Substitutions in a nanobody against glutaredoxin

The target is glutaredoxin from a Candidatus Woesearchaeota archaeon: MVHNITLYQFEDCPFCAKVRAKLEELNLEYEKVNVSRDREDETRVVLREKSNVSTVPVIDIDGEFIGDSDPIIQKLESMG

The starting nanobody, numbered sequentially like the target: QVQLVESGGGLVQAGGSLRLSCVVSGSYSSTAREGWYRQAPGKQRELVAAILRHLGTAYVDSVKGRFTISKDNAKKTVYLQMNSLKPEDTADYFCNLKLNTPYNEEVWGQGTQVTVSS

Folding the sequences together gives this model.
């Protein structure tokens, strides 16, 4: 099954790096979006509303938003 | 380098319409956000409208239902359709891109003035 995956992240964030590594390990295609460190940036506000977390990483898998690296990795492992 | 050139501003009577254009030139891999901001004299620059990739669009409450942001990727142009203009919309309007890079760089245009007379 092909999934539509977008990862919202900072490039130098270690938790984001863990998620990227898992996506690559599972050979899952994804789009990487770098977001502002400013919590009041428009994208950050919308992400917080959709995911209920204020931090990165946040992943969008087929319209389901999941925050925090451990829950994200658990979800990705269930798919692979 | 990425450069933005706004056009379409001017003097218009209240109730009228204008369409602002922002032509993007230069080379970049992708954008995280396209937006229009405005600044009235003595006030801070404020967001008017933004395209947030797959997250949808955002508008400041005062323009909802009157303004529409859109883009044409083939023409590398971002638009702001402004309908039912009010004197309170008088401001310098700026196009902004946020680039999808590790540094999250922003690029700003020089602005285009919109003056709405009563």
């Amino acid at each position: 099954m092909v999934h539509n995956i977008t990862l919202y992240q900072f490039e130098d964030c270690p938790f984001c790096a863990k998620v990227r590594a898992k996506l690559e390990e599972l050979n899952l295609e994804y789009e990487k979006v770098n977001v502002s460190r400013d919590r009041e940036d428009e994208t950050r506000v919308v992400l917080r509303e959709k995911s209920n977390v204020s931090t990165v990483p946040v992943i969008d898998i087929d319209g389901e938003f999941i925050g925090d690296s451990d829950p994200i990795i658990q979800k990705l492992e269930s798919m692979g | 380098q990425v450069q933005l050139v706004e056009s379409g501003g001017g003097l218009v009577q209240a109730g009228g319409s204008l369409r602002l254009s922002c032509v993007v030139s230069g080379s970049y891999s992708s954008t995280a956000r396209e937006g229009w901001y405005r600044q009235a004299p003595g006030k801070q620059r404020e967001l008017v409208a933004a395209i947030l990739r797959h997250l949808g669009t955002a508008y400041v409450d005062s323009v909802k239902g009157r303004f529409t942001i859109s883009k044409d990727n083939a023409k590398k142009t971002v638009y702001l359709q402004m309908n039912s203009l009010k004197p309170e919309d008088t401001a310098d309007y700026f196009c902004n891109l946020k680039l999808n890079t590790p540094y999250n760089e922003e690029v700003w245009g020089q602005g285009t003035q919109v003056t709405v007379s009563s």

All structures and outcomes here are computed predictions, with no experimental measurement behind them.

Trial 1 changes asparagine 100 to tyrosine and asparagine 104 to histidine in the binder's CDR3 loop. Asn100 hydrogen-bonds to the target's backbone at Lys32 and Asn34, Asn104 at Asn34 and Ser36. Does this give the target a stronger partner?

Prediction: No, an equivalent one, so the start remains the working design. Tyr100 lies against target Val33, Asn34 and Thr43, hydrogen-bonding to the latter two, while His104 meets Asn34 and Val35. The new contacts may simply offset those lost.

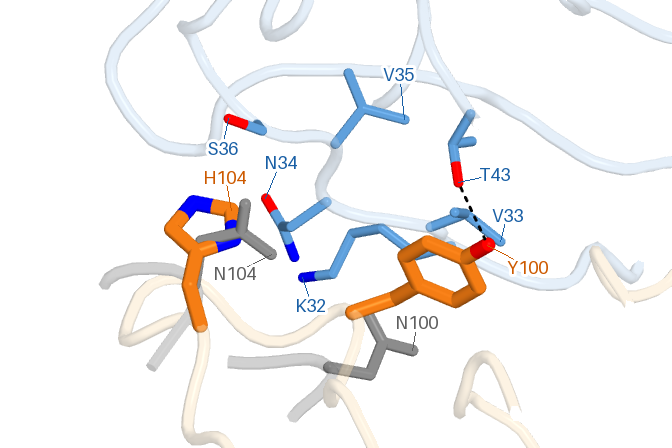
Asparagine 100 to tyrosine and asparagine 104 to histidine by target Lys32 through Ser36, with old side chains gray, new ones orange and target residues blue. Only one of the repeated predictions is pictured each time, with dashes for its possible hydrogen bonds; the text counts only contacts that most of the models share.

Trial 2 changes leucine 55 to lysine in CDR2 and proline 102 to leucine in CDR3. Leu55 nestles among target Tyr8, Val46, Leu47, Lys50 and Phe65, and Pro102 rests on Glu11. How would binding shift?

Prediction: It would likely weaken sharply. No reliable pose emerges. A charge probably suits that largely hydrophobic patch poorly, though losing the rigid proline may also matter.

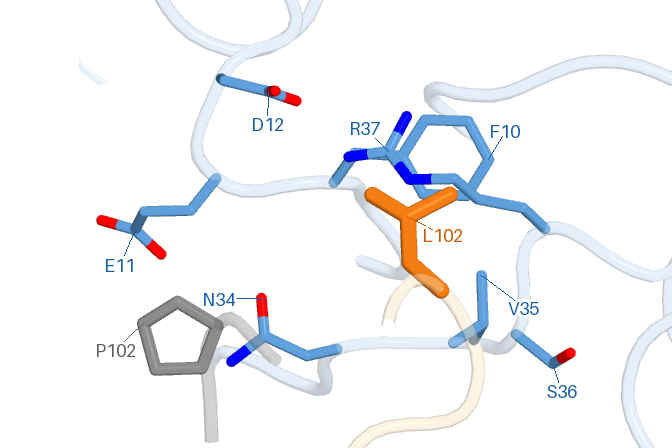
Proline 102 to leucine near target Glu11, overlaid on the earlier pose.

Trial 3 changes asparagine 100 to serine and threonine 101 to serine. Asn100 bonds to the target's Lys32 and Asn34 backbone, and Thr101's backbone bonds to Asn34. Would this make a poorer binder?

Prediction: Yes, much poorer, with no dependable placement. Serine may be too short to replace Asn100's hydrogen bonds, but neither substitution is tested alone.

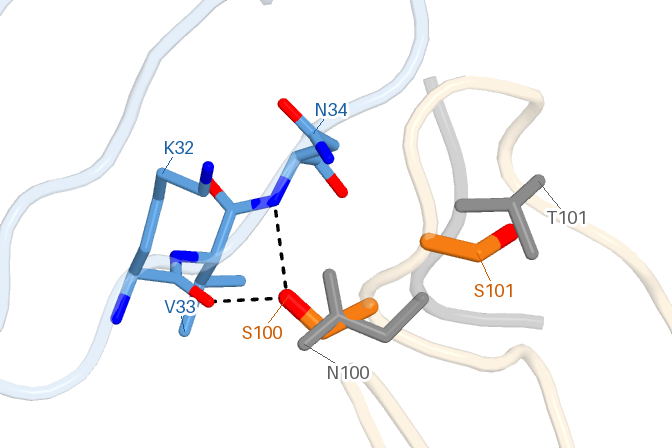
Asparagine 100 and threonine 101 to serine beside target Lys32, Val33 and Asn34.

Trial 4 changes leucine 52 to isoleucine and leucine 55 to tyrosine, both in CDR2. Leu52 leans on target Glu42 and Val46, and Leu55 fills the hydrophobic patch. Is this variant worth ordering: does it bind better or worse?

Prediction: Far worse, and its position is uncertain. Isoleucine branches nearer the backbone and tyrosine is bulkier, so either could spoil a close fit.

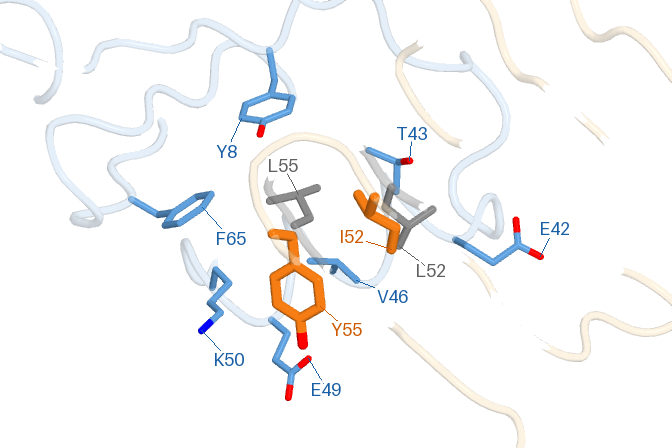
Leucine 52 to isoleucine and leucine 55 to tyrosine near target Tyr8, Glu42 and Val46.

Trial 5 changes arginine 33 to valine in CDR1 and alanine 58 to valine in CDR2. Arg33 forms salt bridges with target Asp41 and Glu42, while Ala58 has no lasting contact. True or false: the variant and the working design bind about equally?

Prediction: False; the variant binds better and becomes the working design. Val33 only grazes target Thr43, and Val58 presses against Glu42. That added packing may outweigh the lost salt bridges, especially as binder Lys98 still pairs with the acids, but the credit cannot be divided.

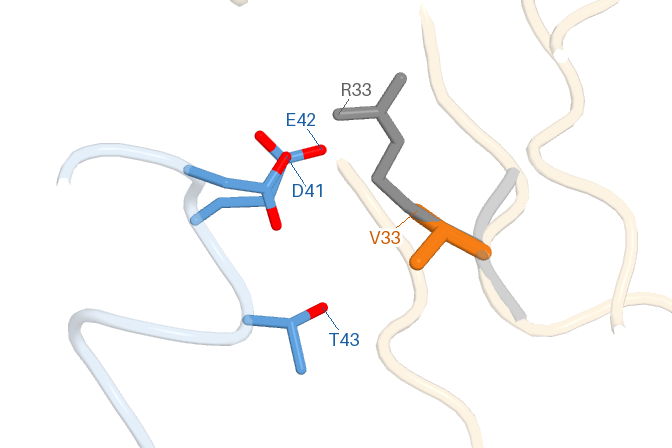
Arginine 33 to valine beside target Asp41, Glu42 and Thr43.

Trial 6 changes just leucine 55 to asparagine, where the binder meets the patch around target Tyr8 and Phe65. Does the target gain a stronger partner?

Prediction: No, a far weaker one, without a trustworthy pose. Asparagine is near leucine's size but polar, which suggests this site needs a hydrophobic side chain.

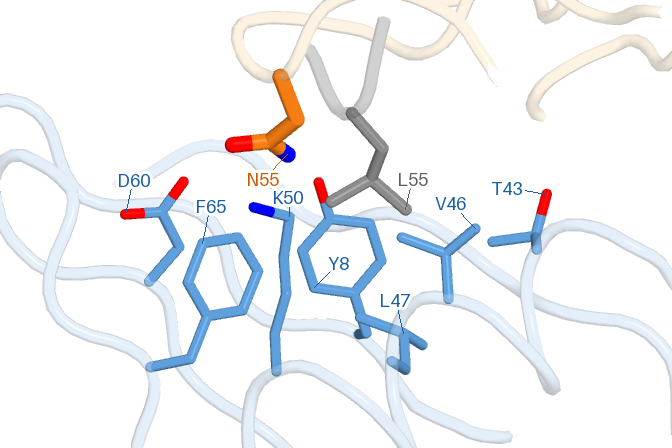
Leucine 55 to asparagine among target Tyr8, Val46, Leu47 and Phe65.

Trial 7 changes leucine 52 to phenylalanine and arginine 53 to serine. Leu52 touches target Glu42 and Val46; Arg53 salt-bridges to Glu31 and lies along Val33. What happens to binding?

Prediction: It would probably fall steeply, and the model settles on no clear arrangement. Serine cannot make the salt bridge, and phenylalanine may crowd the target's helix.

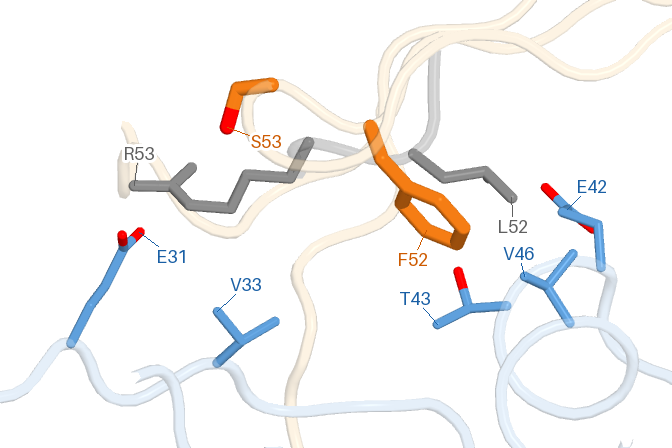
Leucine 52 to phenylalanine and arginine 53 to serine near target Glu31 and Val46, overlaid on the earlier pose.

Trial 8 changes valine 33 to isoleucine and leucine 52 to valine. Binder Val33 brushes target Thr43, and Leu52 covers Glu42 and Val46. Suppose both substitutions were present: would the binder be poorer?

Prediction: Yes, by a wide margin. Both new residues contact target Thr43, but position 52 loses Glu42 and Val46. Leucine's longer reach plausibly matters more than the added packing.

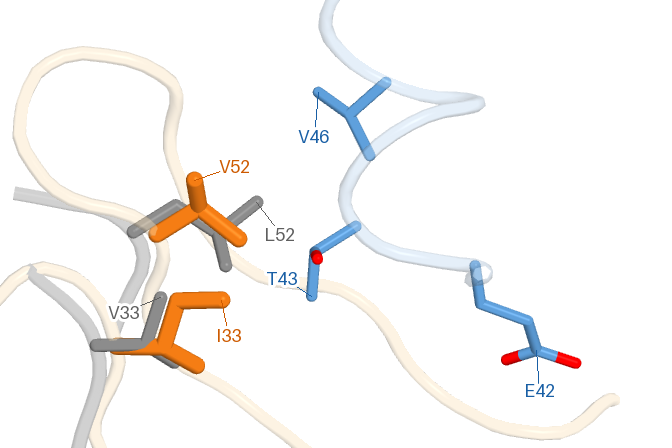
Valine 33 to isoleucine and leucine 52 to valine by target Glu42, Thr43 and Val46.

Trial 9 changes alanine 32 to valine in CDR1 and lysine 98 to glutamate in CDR3. Ala32 skims target Val33 and Asn34, while Lys98 salt-bridges to Asp41 and Glu42. Better binding or worse?

Prediction: Much worse, with no convincing pose. Placing a negative charge against the target's acids is the likelier cause, though this pair cannot establish that.

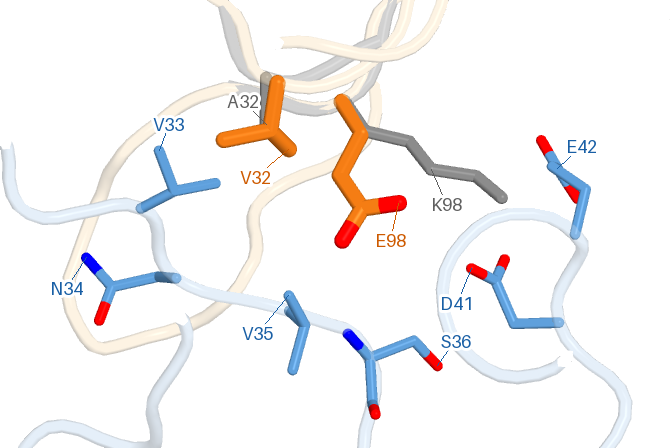
Alanine 32 to valine and lysine 98 to glutamate near target Val33 and Asp41, overlaid on the earlier pose.

Trial 10 changes alanine 50 to leucine and leucine 55 to valine in CDR2. Ala50 makes no consistent contact, and Leu55 occupies the hydrophobic patch. The claim is that binding stays about equal. True or false?

Prediction: False; the variant binds far worse. Val55 keeps target Tyr8, Lys50 and Phe65 but misses Val46 and Leu47. Leu50 hardly reaches Glu42 and Thr43, and binder Leu52 trades Glu42 for Thr43. An underfilled patch and a displaced neighbor could both contribute.

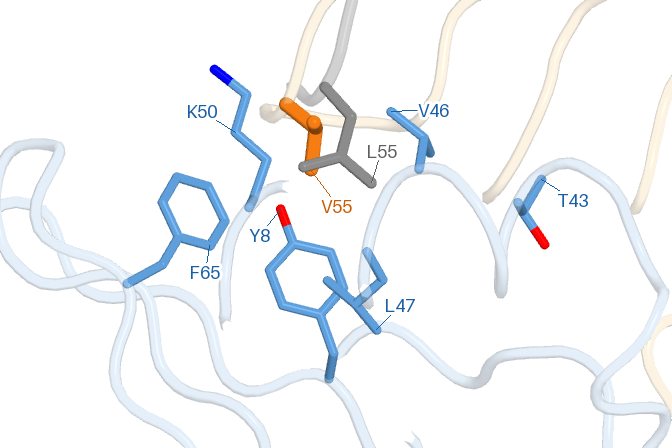
Leucine 55 to valine among target Tyr8, Val46, Leu47 and Phe65.

Trial 11 changes only lysine 98 to glutamate, replacing the salt-bridge partner of target Asp41 and Glu42. Is the resulting partner stronger?

Prediction: No, much weaker, and it cannot be placed with confidence. This substitution alone could account for trial 9. With valine at binder position 33, it probably leaves the target's acids without a positive partner.

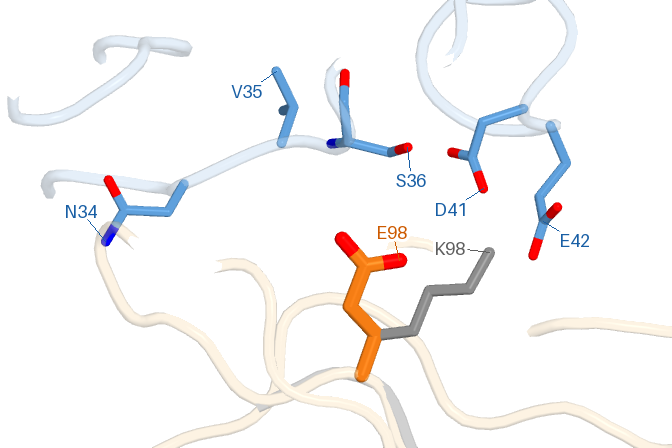
Lysine 98 to glutamate by target Asp41 and Glu42, overlaid on the earlier pose.

Trial 12 changes valine 33 to lysine and leucine 52 to asparagine. The valine lightly touches target Thr43, and the leucine sits on Glu42 and Val46. Which way would binding move?

Prediction: It would likely drop greatly; no credible pose appears. Lysine might complement the nearby acids, so suspicion falls more on polar asparagine facing the target's Val46.

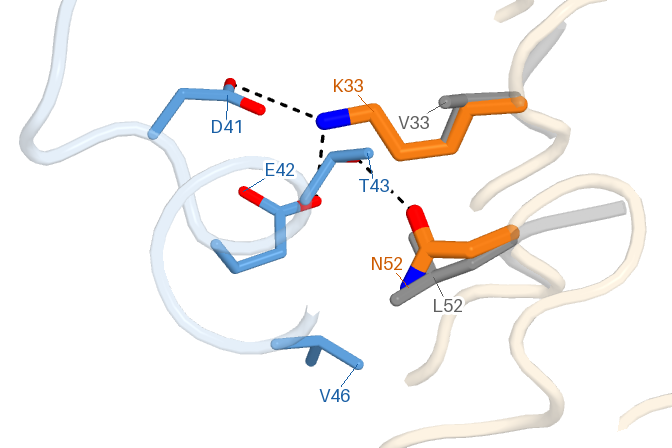
Valine 33 to lysine and leucine 52 to asparagine near target Asp41, Glu42 and Val46.

Trial 13 changes valine 33 to arginine and lysine 98 to glutamate. Binder Val33 just reaches target Thr43, and Lys98 pairs with Asp41 and Glu42. Would these substitutions leave a poorer binder?

Prediction: No, a better one, which becomes the working design. Arg33 takes over the salt bridges, and binder Arg53 gains a backbone hydrogen bond to target Tyr8. Compared with trial 11, the arginine rescues Glu98, apparently by supplying the missing positive charge. Glu98 still sits near the like-charged Asp41, and the contacts do not fully explain the net gain.

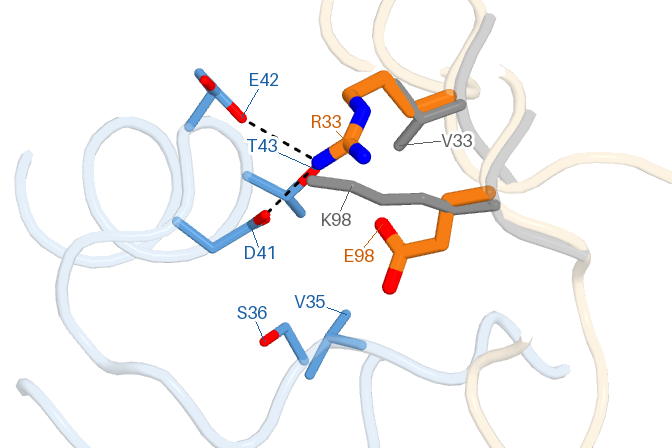
Valine 33 to arginine and lysine 98 to glutamate by target Asp41 and Glu42.

Trial 14 changes leucine 52 to serine and proline 102 to glycine. Leu52 contacts target Glu42 and Val46, and Pro102 contacts Glu11. Would an order for this variant bring a better or a worse binder?

Prediction: A far worse one, with its pose unresolved. Both substitutions remove packing surface, and glycine may also loosen CDR3.

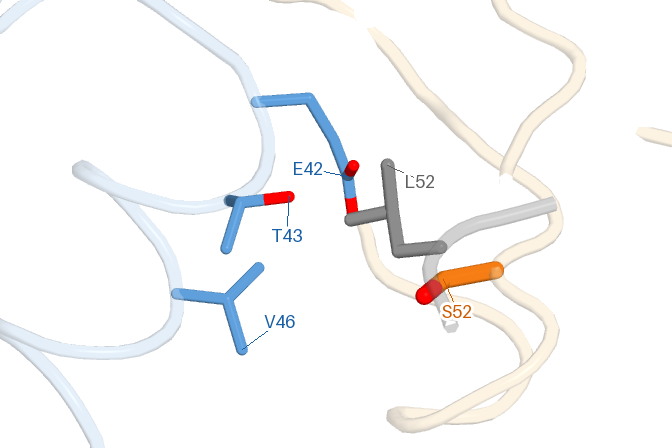
Leucine 52 to serine beside target Glu42, Thr43 and Val46.

Trial 15 changes leucine 55 to isoleucine, facing target Tyr8, Val46, Leu47, Lys50 and Phe65. True or false: these isomers give about equal binding?

Prediction: False; the variant binds worse, though the drop is smaller than for the other variants at this position. Ile55 loses target Lys50 and keeps the rest. Shape seems to count here as well as hydrophobicity.

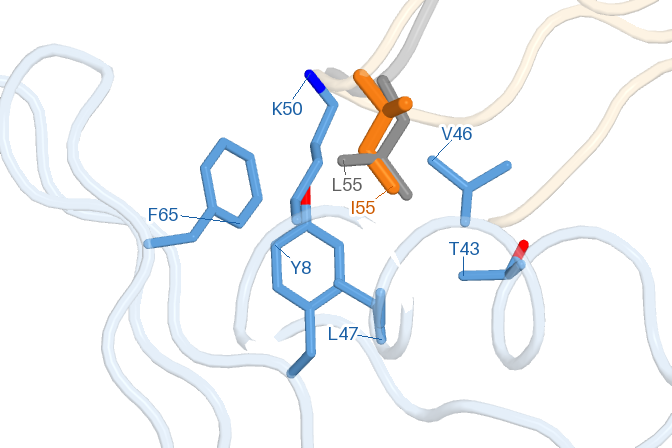
Leucine 55 to isoleucine among target Tyr8, Val46, Lys50 and Phe65.

Trial 16 changes alanine 32 to glycine, removing a methyl group that grazes target Val33 and Asn34. Does the target get a stronger partner?

Prediction: No, an equivalent one, and alanine stays. Gly32 makes no persistent contact, while binder Asn100 stops touching target Val33 and Asn104 loses its bond to Val35's backbone. These contacts apparently contribute little.

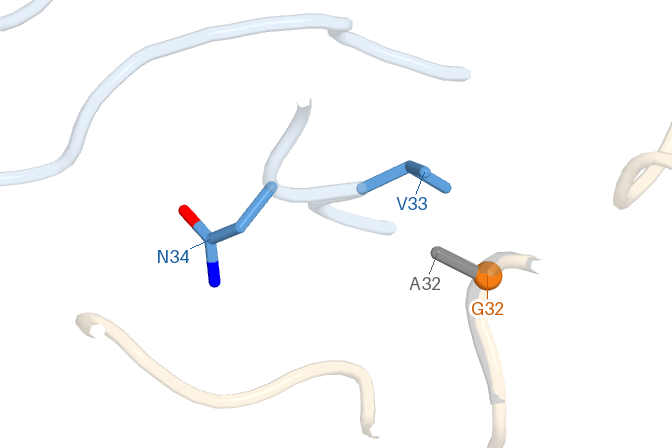
Alanine 32 to glycine beside target Val33 and Asn34.

Trial 17 changes glutamate 98 to lysine and asparagine 104 to glycine. Glu98 lies near target Asp41, and Asn104 hydrogen-bonds to Arg37 and the backbone of Val35. How would binding respond?

Prediction: It would probably weaken severely. Lys98 regains a salt bridge to target Asp41, but Gly104 loses hold of the target and binder Arg53 loses its bond to Tyr8. Histidine was tolerated at 104 in trial 1, so having no side chain may be the problem, although lysine beside Arg33 could also be unfavorable.

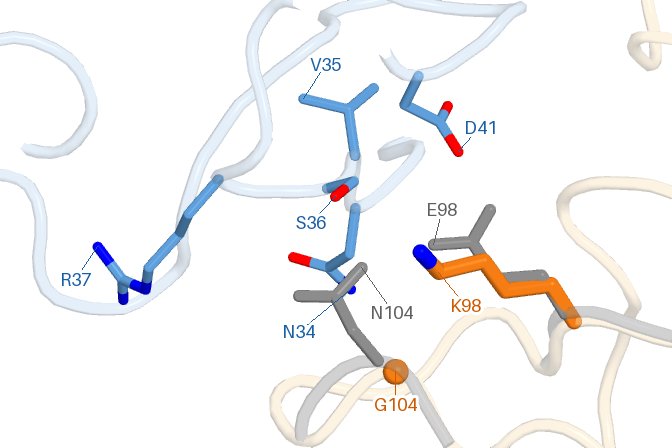
Glutamate 98 to lysine and asparagine 104 to glycine near target Val35, Arg37 and Asp41.

Trial 18 changes arginine 33 to tyrosine and arginine 53 to lysine. Arg33 pairs with target Asp41 and Glu42; Arg53 pairs with Glu31 and also contacts Tyr8 and Val33. Does the binder become poorer?

Prediction: Yes, far poorer, and it adopts a different pose. Tyr33 lands on target Pro14 and Phe15, while Lys53 finds no steady partner. As in trial 11, Glu98 has no positive charge at 33 to compensate, which may unseat the binder.

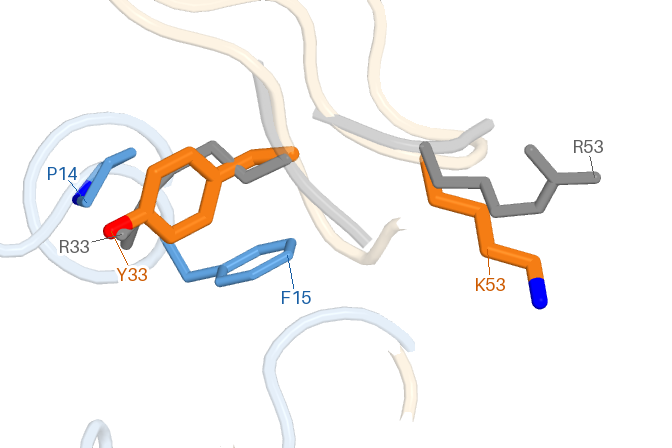
Arginine 33 to tyrosine and arginine 53 to lysine with target Pro14 and Phe15, the old binder overlaid on the new pose.

Trial 19 changes alanine 32 to valine, where the binder makes faint contact with target Val33 and Asn34. Is binding better or worse?

Prediction: Better, and the substitution is kept. Val32 sits snugly against target Val33 and Thr43, although binder Asn100 loses contact with Val33. Valine probably fills space that alanine leaves open, a benefit presumably masked in trial 9 by the uncompensated Glu98.

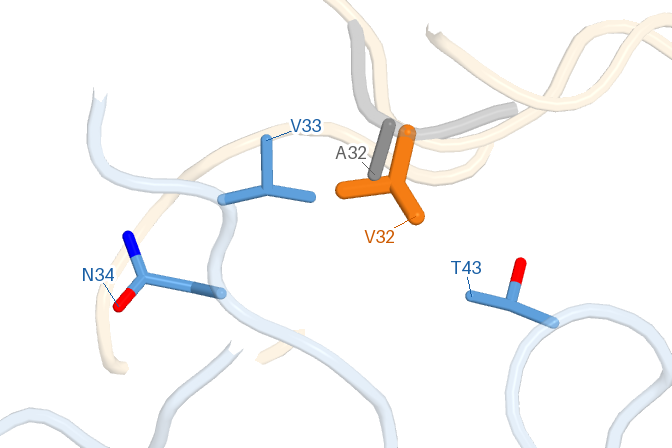
Alanine 32 to valine beside target Val33, Asn34 and Thr43.

The best design carries alanine 32 to valine, alanine 58 to valine and lysine 98 to glutamate. It has a confidently modelled interface and is predicted to bind far better than the start: QVQLVESGGGLVQAGGSLRLSCVVSGSYSSTVREGWYRQAPGKQRELVAAILRHLGTVYVDSVKGRFTISKDNAKKTVYLQMNSLKPEDTADYFCNLELNTPYNEEVWGQGTQVTVSS

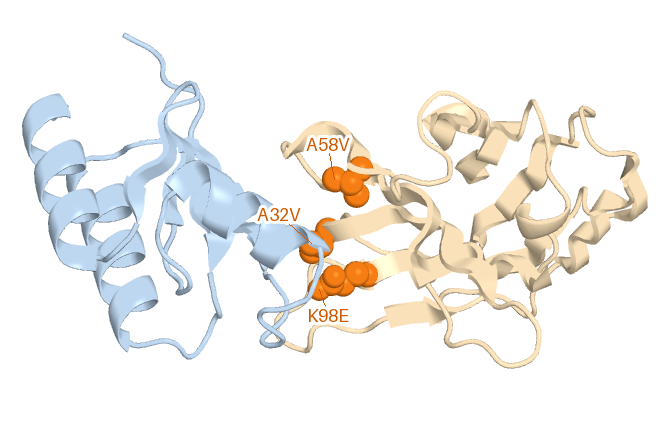
The final complex, with the target pale blue, the binder pale orange and side chains that differ from the start as orange spheres.

What does this target want from a binder? The predictions favor leucine at 55 in the patch around target Tyr8, Val46, Leu47 and Phe65, and leucine at 52 against Glu42 and Val46. Every variant replacing either fares worse, although 52 is never changed alone. They also favor valine at 32 against target Val33 and Thr43.

The target's acids appear to need positive partners: binder Arg53 for Glu31, and Arg33 or Lys98 for Asp41 and Glu42. Along target Lys32 to Val35, the predictions favor side chains able to hydrogen-bond or pack, such as the asparagines at binder positions 100 and 104. They argue against polar or differently shaped replacements for the leucines, against shrinking the contacting CDR3 residues, and against glutamate at 98 without arginine at 33.